# Reading a nanobody interface on an L7Ae-family protein

A leucine on one of the target's helices stood out at this site, touched from the start by the nanobody's CDR1, CDR3 and framework. The target was a ribosomal protein L7Ae/L30e/S12e/Gadd45 domain-containing protein from the Terrabacteria group, possibly just one domain of it.

Target sequence: MTNELNNFLHLLKRSGHYRFGADYLRESNARKIALVLTSDDLSEYTKTKVNNFTLAHNIAQFDVPANIMSMLYPGKTIKVLVVTNHQSAQKIANLMKEGN

Starting nanobody (VHH): DVQLVESGGGLVQPGGSLRLSCAASGFTVIVNQMGWFRQAPGKEREFIGGILWTFDKAHYAVSVKGRFTISRDNSKNTLYLQMNSLRPEDTAVYYCAALIVDPSSNYRFEIYWGQGTLVTVSS

Modelled complex:
């Protein structure tokens, strides 16, 4: 996992171009959602519900190590991060490709 | 052009097994996600399970967990659905879907759906 991804997620946090939680993944919000990050320790049940939504609505989804999520939001249990800005989503997708 | 083609459907008795395939034709593409859906007559489409490309582990809907297995063969750009212990309520048209990324177009995401393959579970 690269320092670049971690640094960009902290910038995203400051920008406000995000929402927390799988509850935001609803039909009424689908057009606002550019990308979804799931913690790699997310329950299979929740990951399946997220994948159903993202696949049906042309939204990219990536797993992120749980430690990256926990370091981003200390004191909160955040396992689903919804990115609501297209340019931010493209940057994240590029960083995830480079990390492979 | 990318095209998804499902195959392997047919008539099977309760308790039987079938293996469905979903082949991508054309050039090799970068897949973000692939999954299986099904639609029984008069019902809404149901998500069965899927796989994320970054982490090669499938996820399943509760209705099929333990009976169905999703796998892939990257050398053939093919997704499989192994269906065991089939029941009459598994009767449906089964669709595969893929969210595909064109790396040359600054990560433009496109969804592709297959035409479906019919599975009938009946004595």
């Amino acid at each position: 996992m690269t320092n670049e991804l971690n640094n960009f997620l902290h910038l995203l946090k400051r920008s406000g171009h995000y929402r927390f939680g799988a509850d935001y993944l609803r039909e009424s919000n689908a057009r606002k959602i550019a990308l979804v990050l799931t913690s790699d320790d997310l329950s299979e049940y929740t990951k399946t519900k997220v994948n159903n939504f993202t696949l049906a609505h042309n939204i990219a989804q990536f797993d992120v190590p749980a430690n990256i999520m926990s370091m981003l939001y200390p004191g909160k249990t955040i396992k689903v991060l919804v990115v609501t800005n297209h340019q931010s989503a493209q940057k994240i997708a590029n960083l995830m490709k480079e990390g492979n | 052009d990318v095209q998804l083609v499902e195959s392997g459907g047919g008539l099977v008795q309760p308790g039987g097994s079938l293996r469905l395939s979903c082949a991508a034709s054309g050039f090799t593409v970068i897949v973000n996600q692939m999954g299986w859906f099904r639609q029984a007559p008069g019902k809404e489409r149901e998500f069965i399970g899927g796989i994320l490309w970054t982490f090669d582990k499938a996820h399943y809907a509760v209705s099929v967990k333990g009976r169905f297995t999703i796998s892939r063969d990257n050398s053939k750009n093919t997704l499989y659905l192994q269906m065991n212990s089939l029941r009459p309520e598994d009767t449906a048209v089964y669709y595969c879907a893929a969210l595909i990324v064109d790396p040359s177009s600054n990560y433009r995401f496109e969804i592709y759906w297959g035409q479906g393959t019919l599975v009938t579970v009946s004595s």

All structures and outcomes here were predicted, and none was checked by experiment. Numbering is sequential along each chain and follows no antibody scheme. Residues are the binder's unless marked as the target's, and "the parent" means the best design at that point.

## CDR2 and CDR3 against the helices and strand

Under G50Y and Y107T, predicted affinity went down, and the model found no dependable pose. G50 had grazed target N51, while Y107 had rested on target A93, N94 and K97. Crowding at the glycine or loss of the ring could have been responsible.

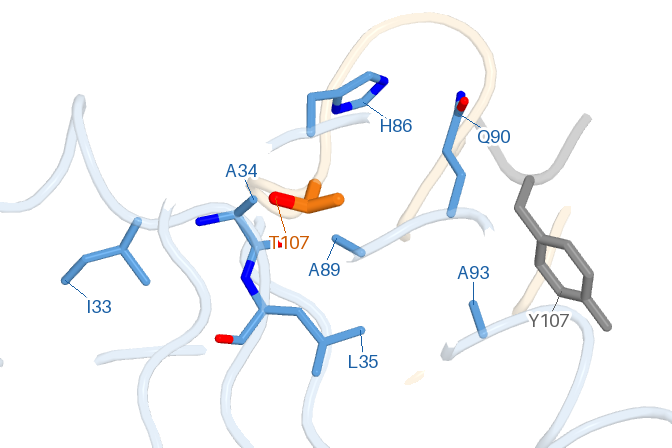
Y107T laid onto the parent's pose near target A89, Q90 and A93, with the old side chain gray, the new one orange and target residues blue. These views use one predicted model apiece and draw its polar contacts as dashes; only those that persist from model to model count as bonds in the text.

Once H59Y was introduced, the modelled interaction weakened. The CDR2 histidine had lain against target E44, K47 and T48. The variant could not be placed reliably, perhaps because the longer tyrosine fitted that helix poorly.

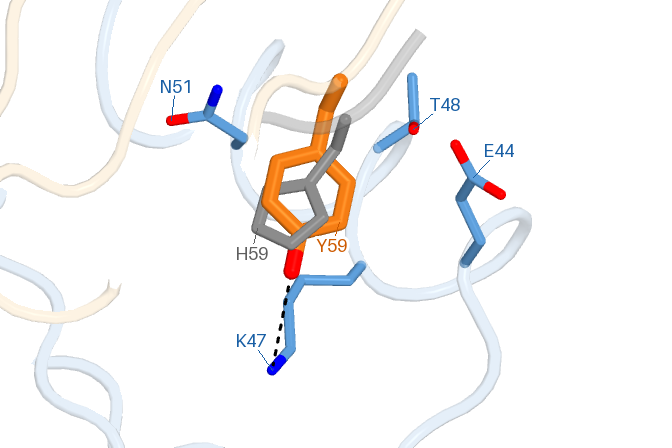
H59Y beside target E44, K47, T48 and N51.

Think of T54Y with F109Y as a predicted upgrade to binding, and this design became the parent. T54 had only brushed target F62, whereas Y54 lay against target F62, K97 and N100. Position 109 touched target A60 with either ring. Nearby, F55 gained target F62 and L99 lost target A60. The broader packing suggested Y54 as the contributor, though neither change was tried alone.

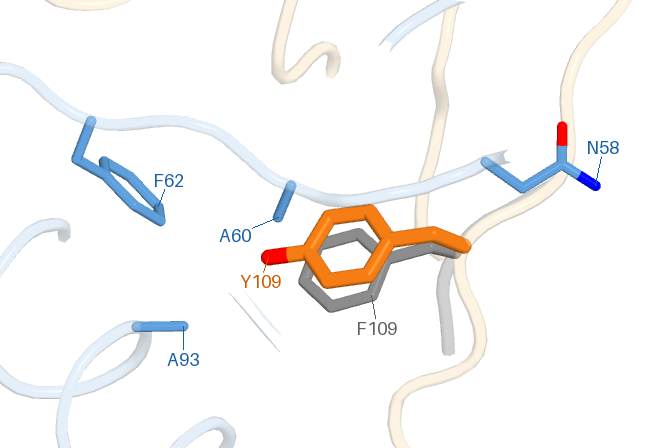
F109Y with target N58, A60, F62 and A93.

## CDR1, CDR2 and the middle of the site

On this prediction, H59Y with L99S would make binding much weaker. In the new parent, H59 hydrogen-bonded to target N51, and L99 covered target loop residues N58 and I59. No convincing pose emerged, but both the bond and the loop packing were plausible casualties.

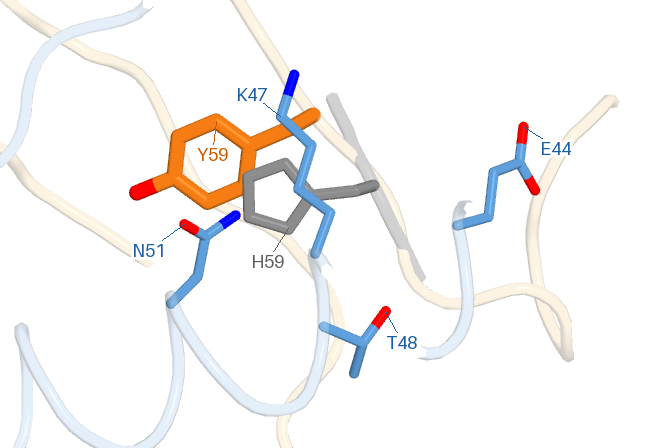
H59Y facing target E44, K47, T48 and N51.

The calculations indicated that I51Y with F55Y strongly disfavored complex formation. I51 had scarcely reached target N51, while F55 had sat against target F62, D63 and M96. With the pose uncertain, added bulk at 51 could not be separated from the new hydroxyl at 55.

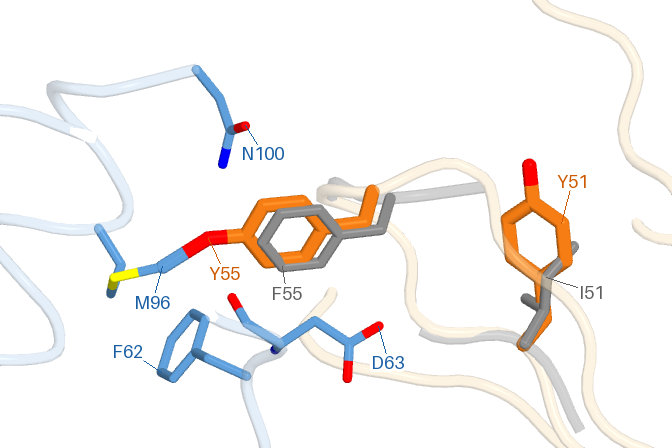
F55Y and I51Y with target F62, D63, M96 and N100.

Predicted affinity for H59Y alone, now on the Y54-containing parent, was severely compromised. No reliable pose replaced the histidine's packing and its hydrogen bond to target N51. That spot seemed to suit a compact ring carrying its own hydrogen-bonding nitrogens, whereas tyrosine holds its polar group farther out.

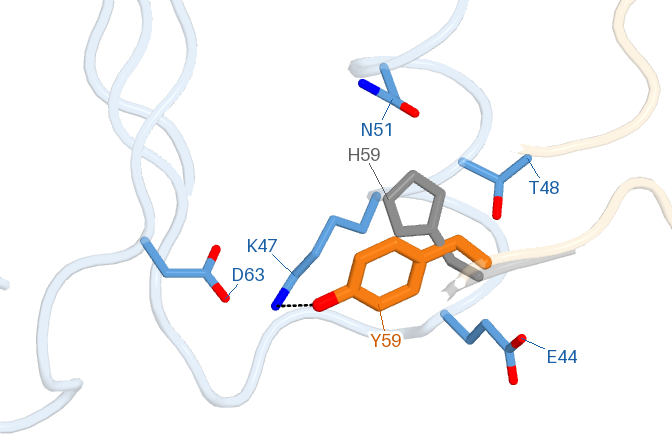
H59Y near target E44, K47, T48, N51 and D63.

Under N32D, L52N and P103A, computed affinity fell sharply, leaving the pose unresolved. N32 had hydrogen-bonded to the backbone of target Q61, L52 had leaned on target Q61 and D63, and P103 had lacked a lasting contact. Adding charge and removing hydrophobic surface along the strand may both have hurt.

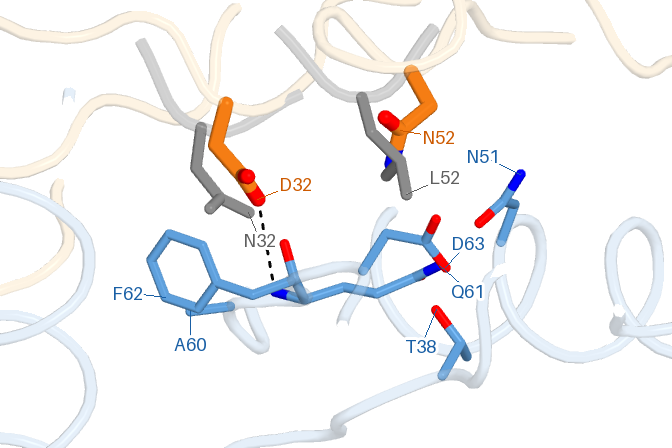
N32D and L52N along target A60, Q61, F62 and D63.

Once G50H was introduced, the predicted interaction weakened greatly, with no trustworthy placement. Glycine had only skimmed target N51, so there was little contact to lose. Together with the G50Y design, this suggested too little room for a ring.

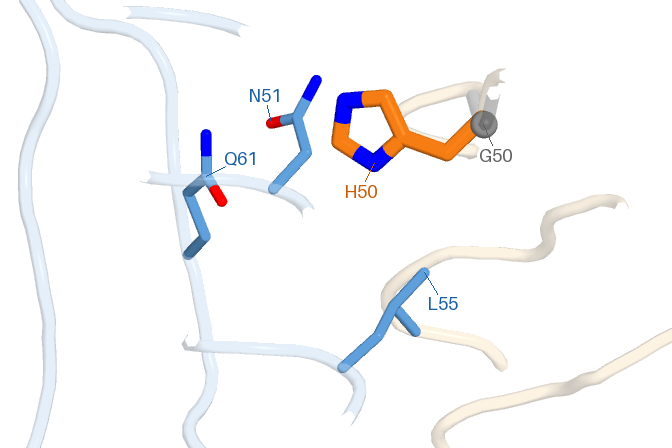
G50H near target N51, L55 and Q61.

Q33H with G35D amounted to a large downgrade in modelled binding. Q33 had hydrogen-bonded to target N51, T54 and the I59 backbone, and G35 had sat just within reach of target L55. The pose was uncertain, but histidine might have broken those bonds, and aspartate would have put charge beside a leucine.

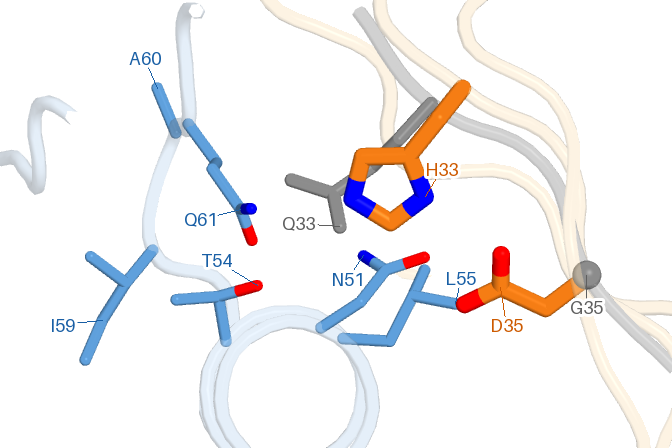
Q33H and G35D laid onto the parent's pose near target N51, T54, L55 and I59.

M34I, Y54E and L99Y together were predicted to make binding far weaker, and gave no settled pose. M34 had hardly touched target L55. Glutamate removed the ring lying on target F62, while tyrosine enlarged the side chain facing target N58 and I59. Any of the three could have contributed.

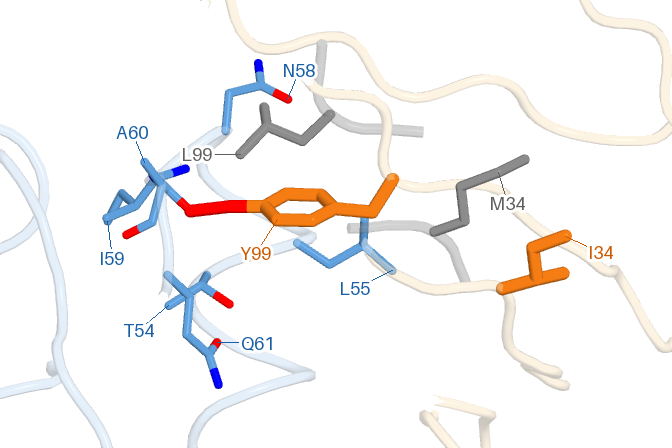
L99Y and M34I with target L55, N58, I59 and A60.

## Around the CDR2 tip and the target strand

The calculations indicated that Y54Q with Y107L disfavored complex formation. Q54 only grazed the patch around target F62, and L107 kept neither of the tyrosine's contacts with target Q90 and A93. F55 also lost target F62 and M96. The smaller side chains apparently covered less of both surfaces.

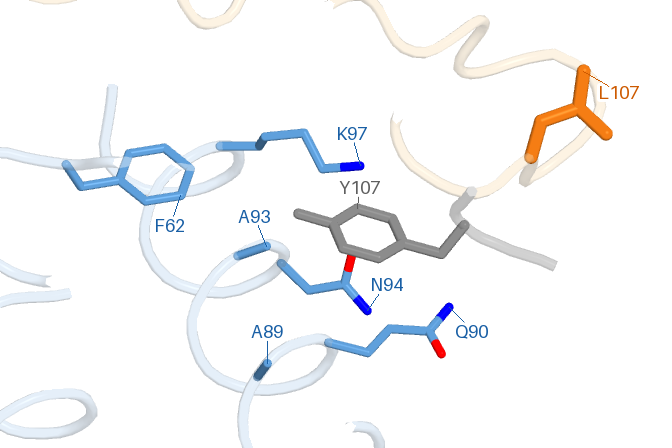
Y107L near target Q90, A93, N94 and K97.

Expected affinity for L52Q, Y54N and H59Y was badly compromised, and no pose was convincing. Amides replaced two side chains that had packed along target Q61, F62 and D63. Their cost was unclear, since H59Y alone had already produced a large drop.

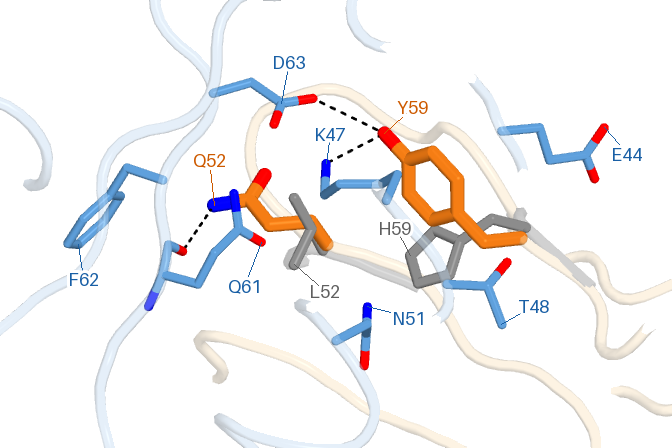
H59Y and L52Q with target K47, N51, Q61 and D63.

Under F55N, predicted affinity went down steeply. Asparagine hydrogen-bonded to target D63 but gave up the ring's packing against target F62, D63 and M96, and Y54 lost target K97. A new hydrogen bond was no guarantee of a better design.

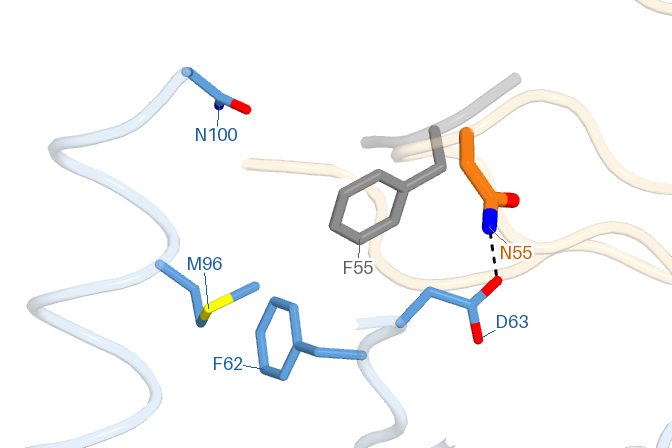
F55N beside target F62, D63 and M96.

Once K57V was introduced, the computed interaction weakened markedly, and the pose became uncertain. K57 had only brushed target D40, so contacts did not explain the size of the loss. Longer-range charge attraction or CDR2 shape might have mattered.

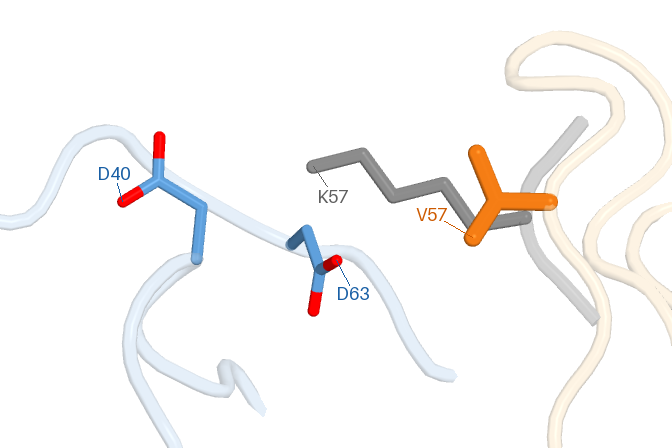
K57V laid onto the parent's pose near target D40 and D63.

Q33I was a major downgrade to predicted binding, with no credible pose. Isoleucine's side chain cannot make the hydrogen bonds that glutamine had offered target N51, T54 and I59. As with histidine, the likely problem was losing a long, flexible amide between helix and loop.

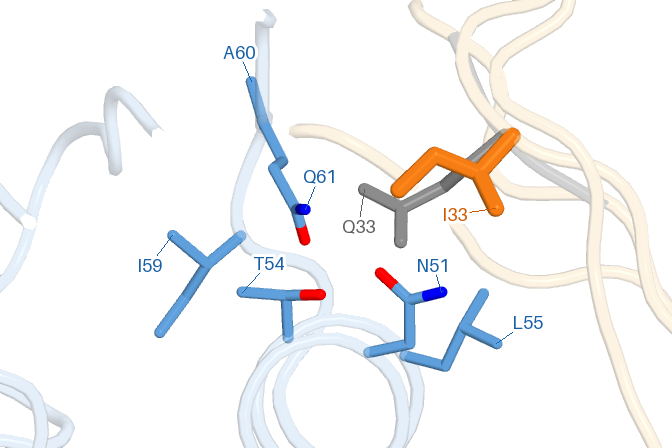
Q33I among target N51, T54, L55 and I59.

On this prediction, F55T with E110T would leave binding about the same, so the parent stayed. T55 just reached target D63, Y54 lost target K97, and position 110 had no steady contact either way. The F55 ring therefore looked dispensable, unless E110T compensated. The contacts did not explain why asparagine had fared so much worse.

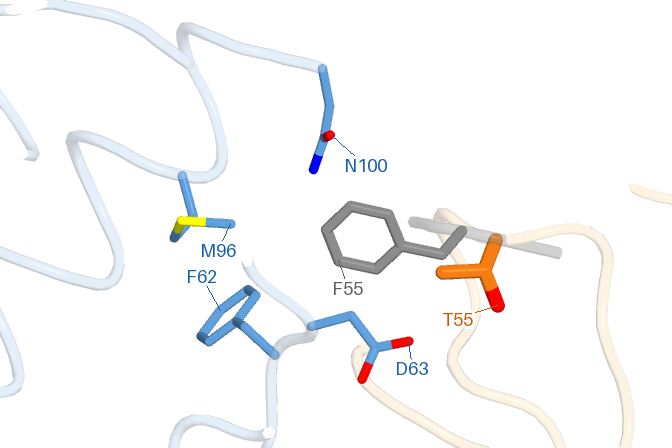
F55T beside target F62, D63 and M96.

The calculations indicated that W53P strongly favored complex formation, and it was carried forward. Tryptophan had made no lasting contact, whereas proline rested on target F62, and Y54 gained target M96. Q33 took over from N32 in hydrogen-bonding to the backbone of target Q61 and released target N51, while N32 also left target A60. Proline restricts the backbone, so it may have shaped CDR2 to sit better on the strand.

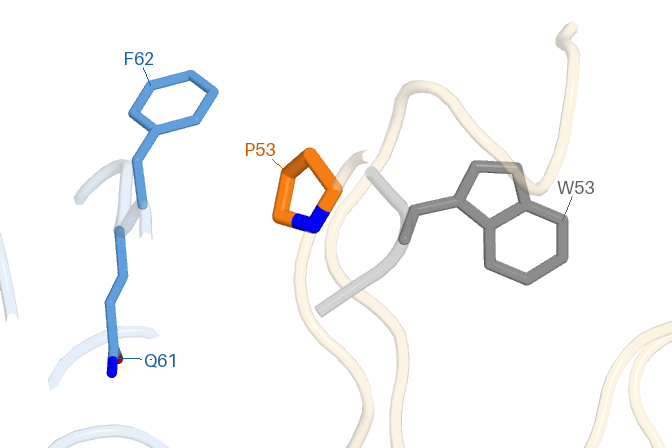
W53P beside target Q61 and F62.

Predicted affinity for V31D, F55S and V101Y was improved, and all three were kept. Neither valine had held a steady contact, but D31 formed a salt bridge with target K97, and Y101 packed against and hydrogen-bonded to target Q90. Y107 also gained target A34 and H86. S55 lost the contact with target D63, so the gains plausibly came from the other two changes, though none was isolated.

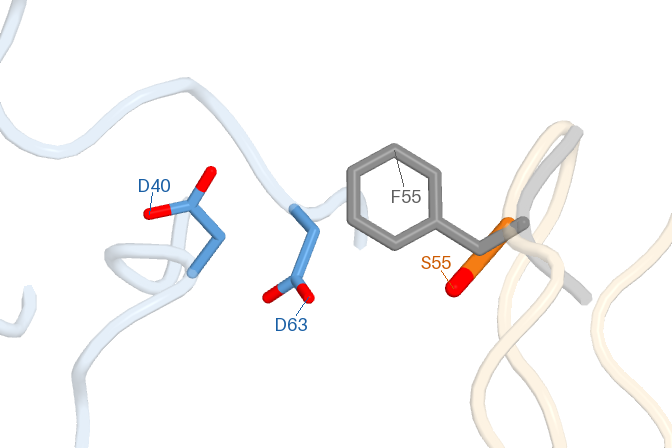
F55S with target D40 and D63.

## The whole interface

That last design was the best overall, with a confidently modelled interface and far better predicted binding than the start. It carried V31D, W53P, T54Y, F55S, V101Y and F109Y.

Final sequence: DVQLVESGGGLVQPGGSLRLSCAASGFTVIDNQMGWFRQAPGKEREFIGGILPYSDKAHYAVSVKGRFTISRDNSKNTLYLQMNSLRPEDTAVYYCAALIYDPSSNYRYEIYWGQGTLVTVSS

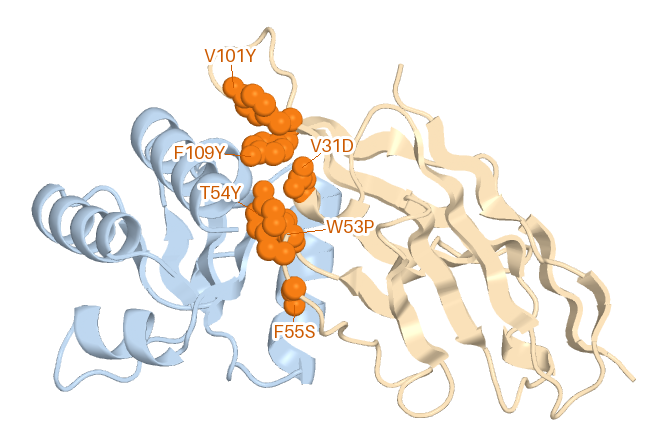
The final complex, with the target pale blue, the binder pale orange and side chains that differ from the start as orange spheres.

The predictions favored proline at 53 and tyrosine at 54 over target F62, glutamine at 33 bonding to target T54 and nearby backbone, and histidine at 59 against target N51. Framework F37 and F47 covered target L55, and K65 paired with target E44, though these were never varied. Support for hydrophobic L52 and L99, acidic D31 and tyrosines at 101 and 107 came only from combined changes.

The models disfavored rings at 50, tyrosine at 59, isoleucine at 33, valine at 57 and asparagine at 55, although threonine and serine at 55 were tolerated alongside other changes. Overall, they favored close packing around target F62 and L55, with polar side chains of the right reach beside it.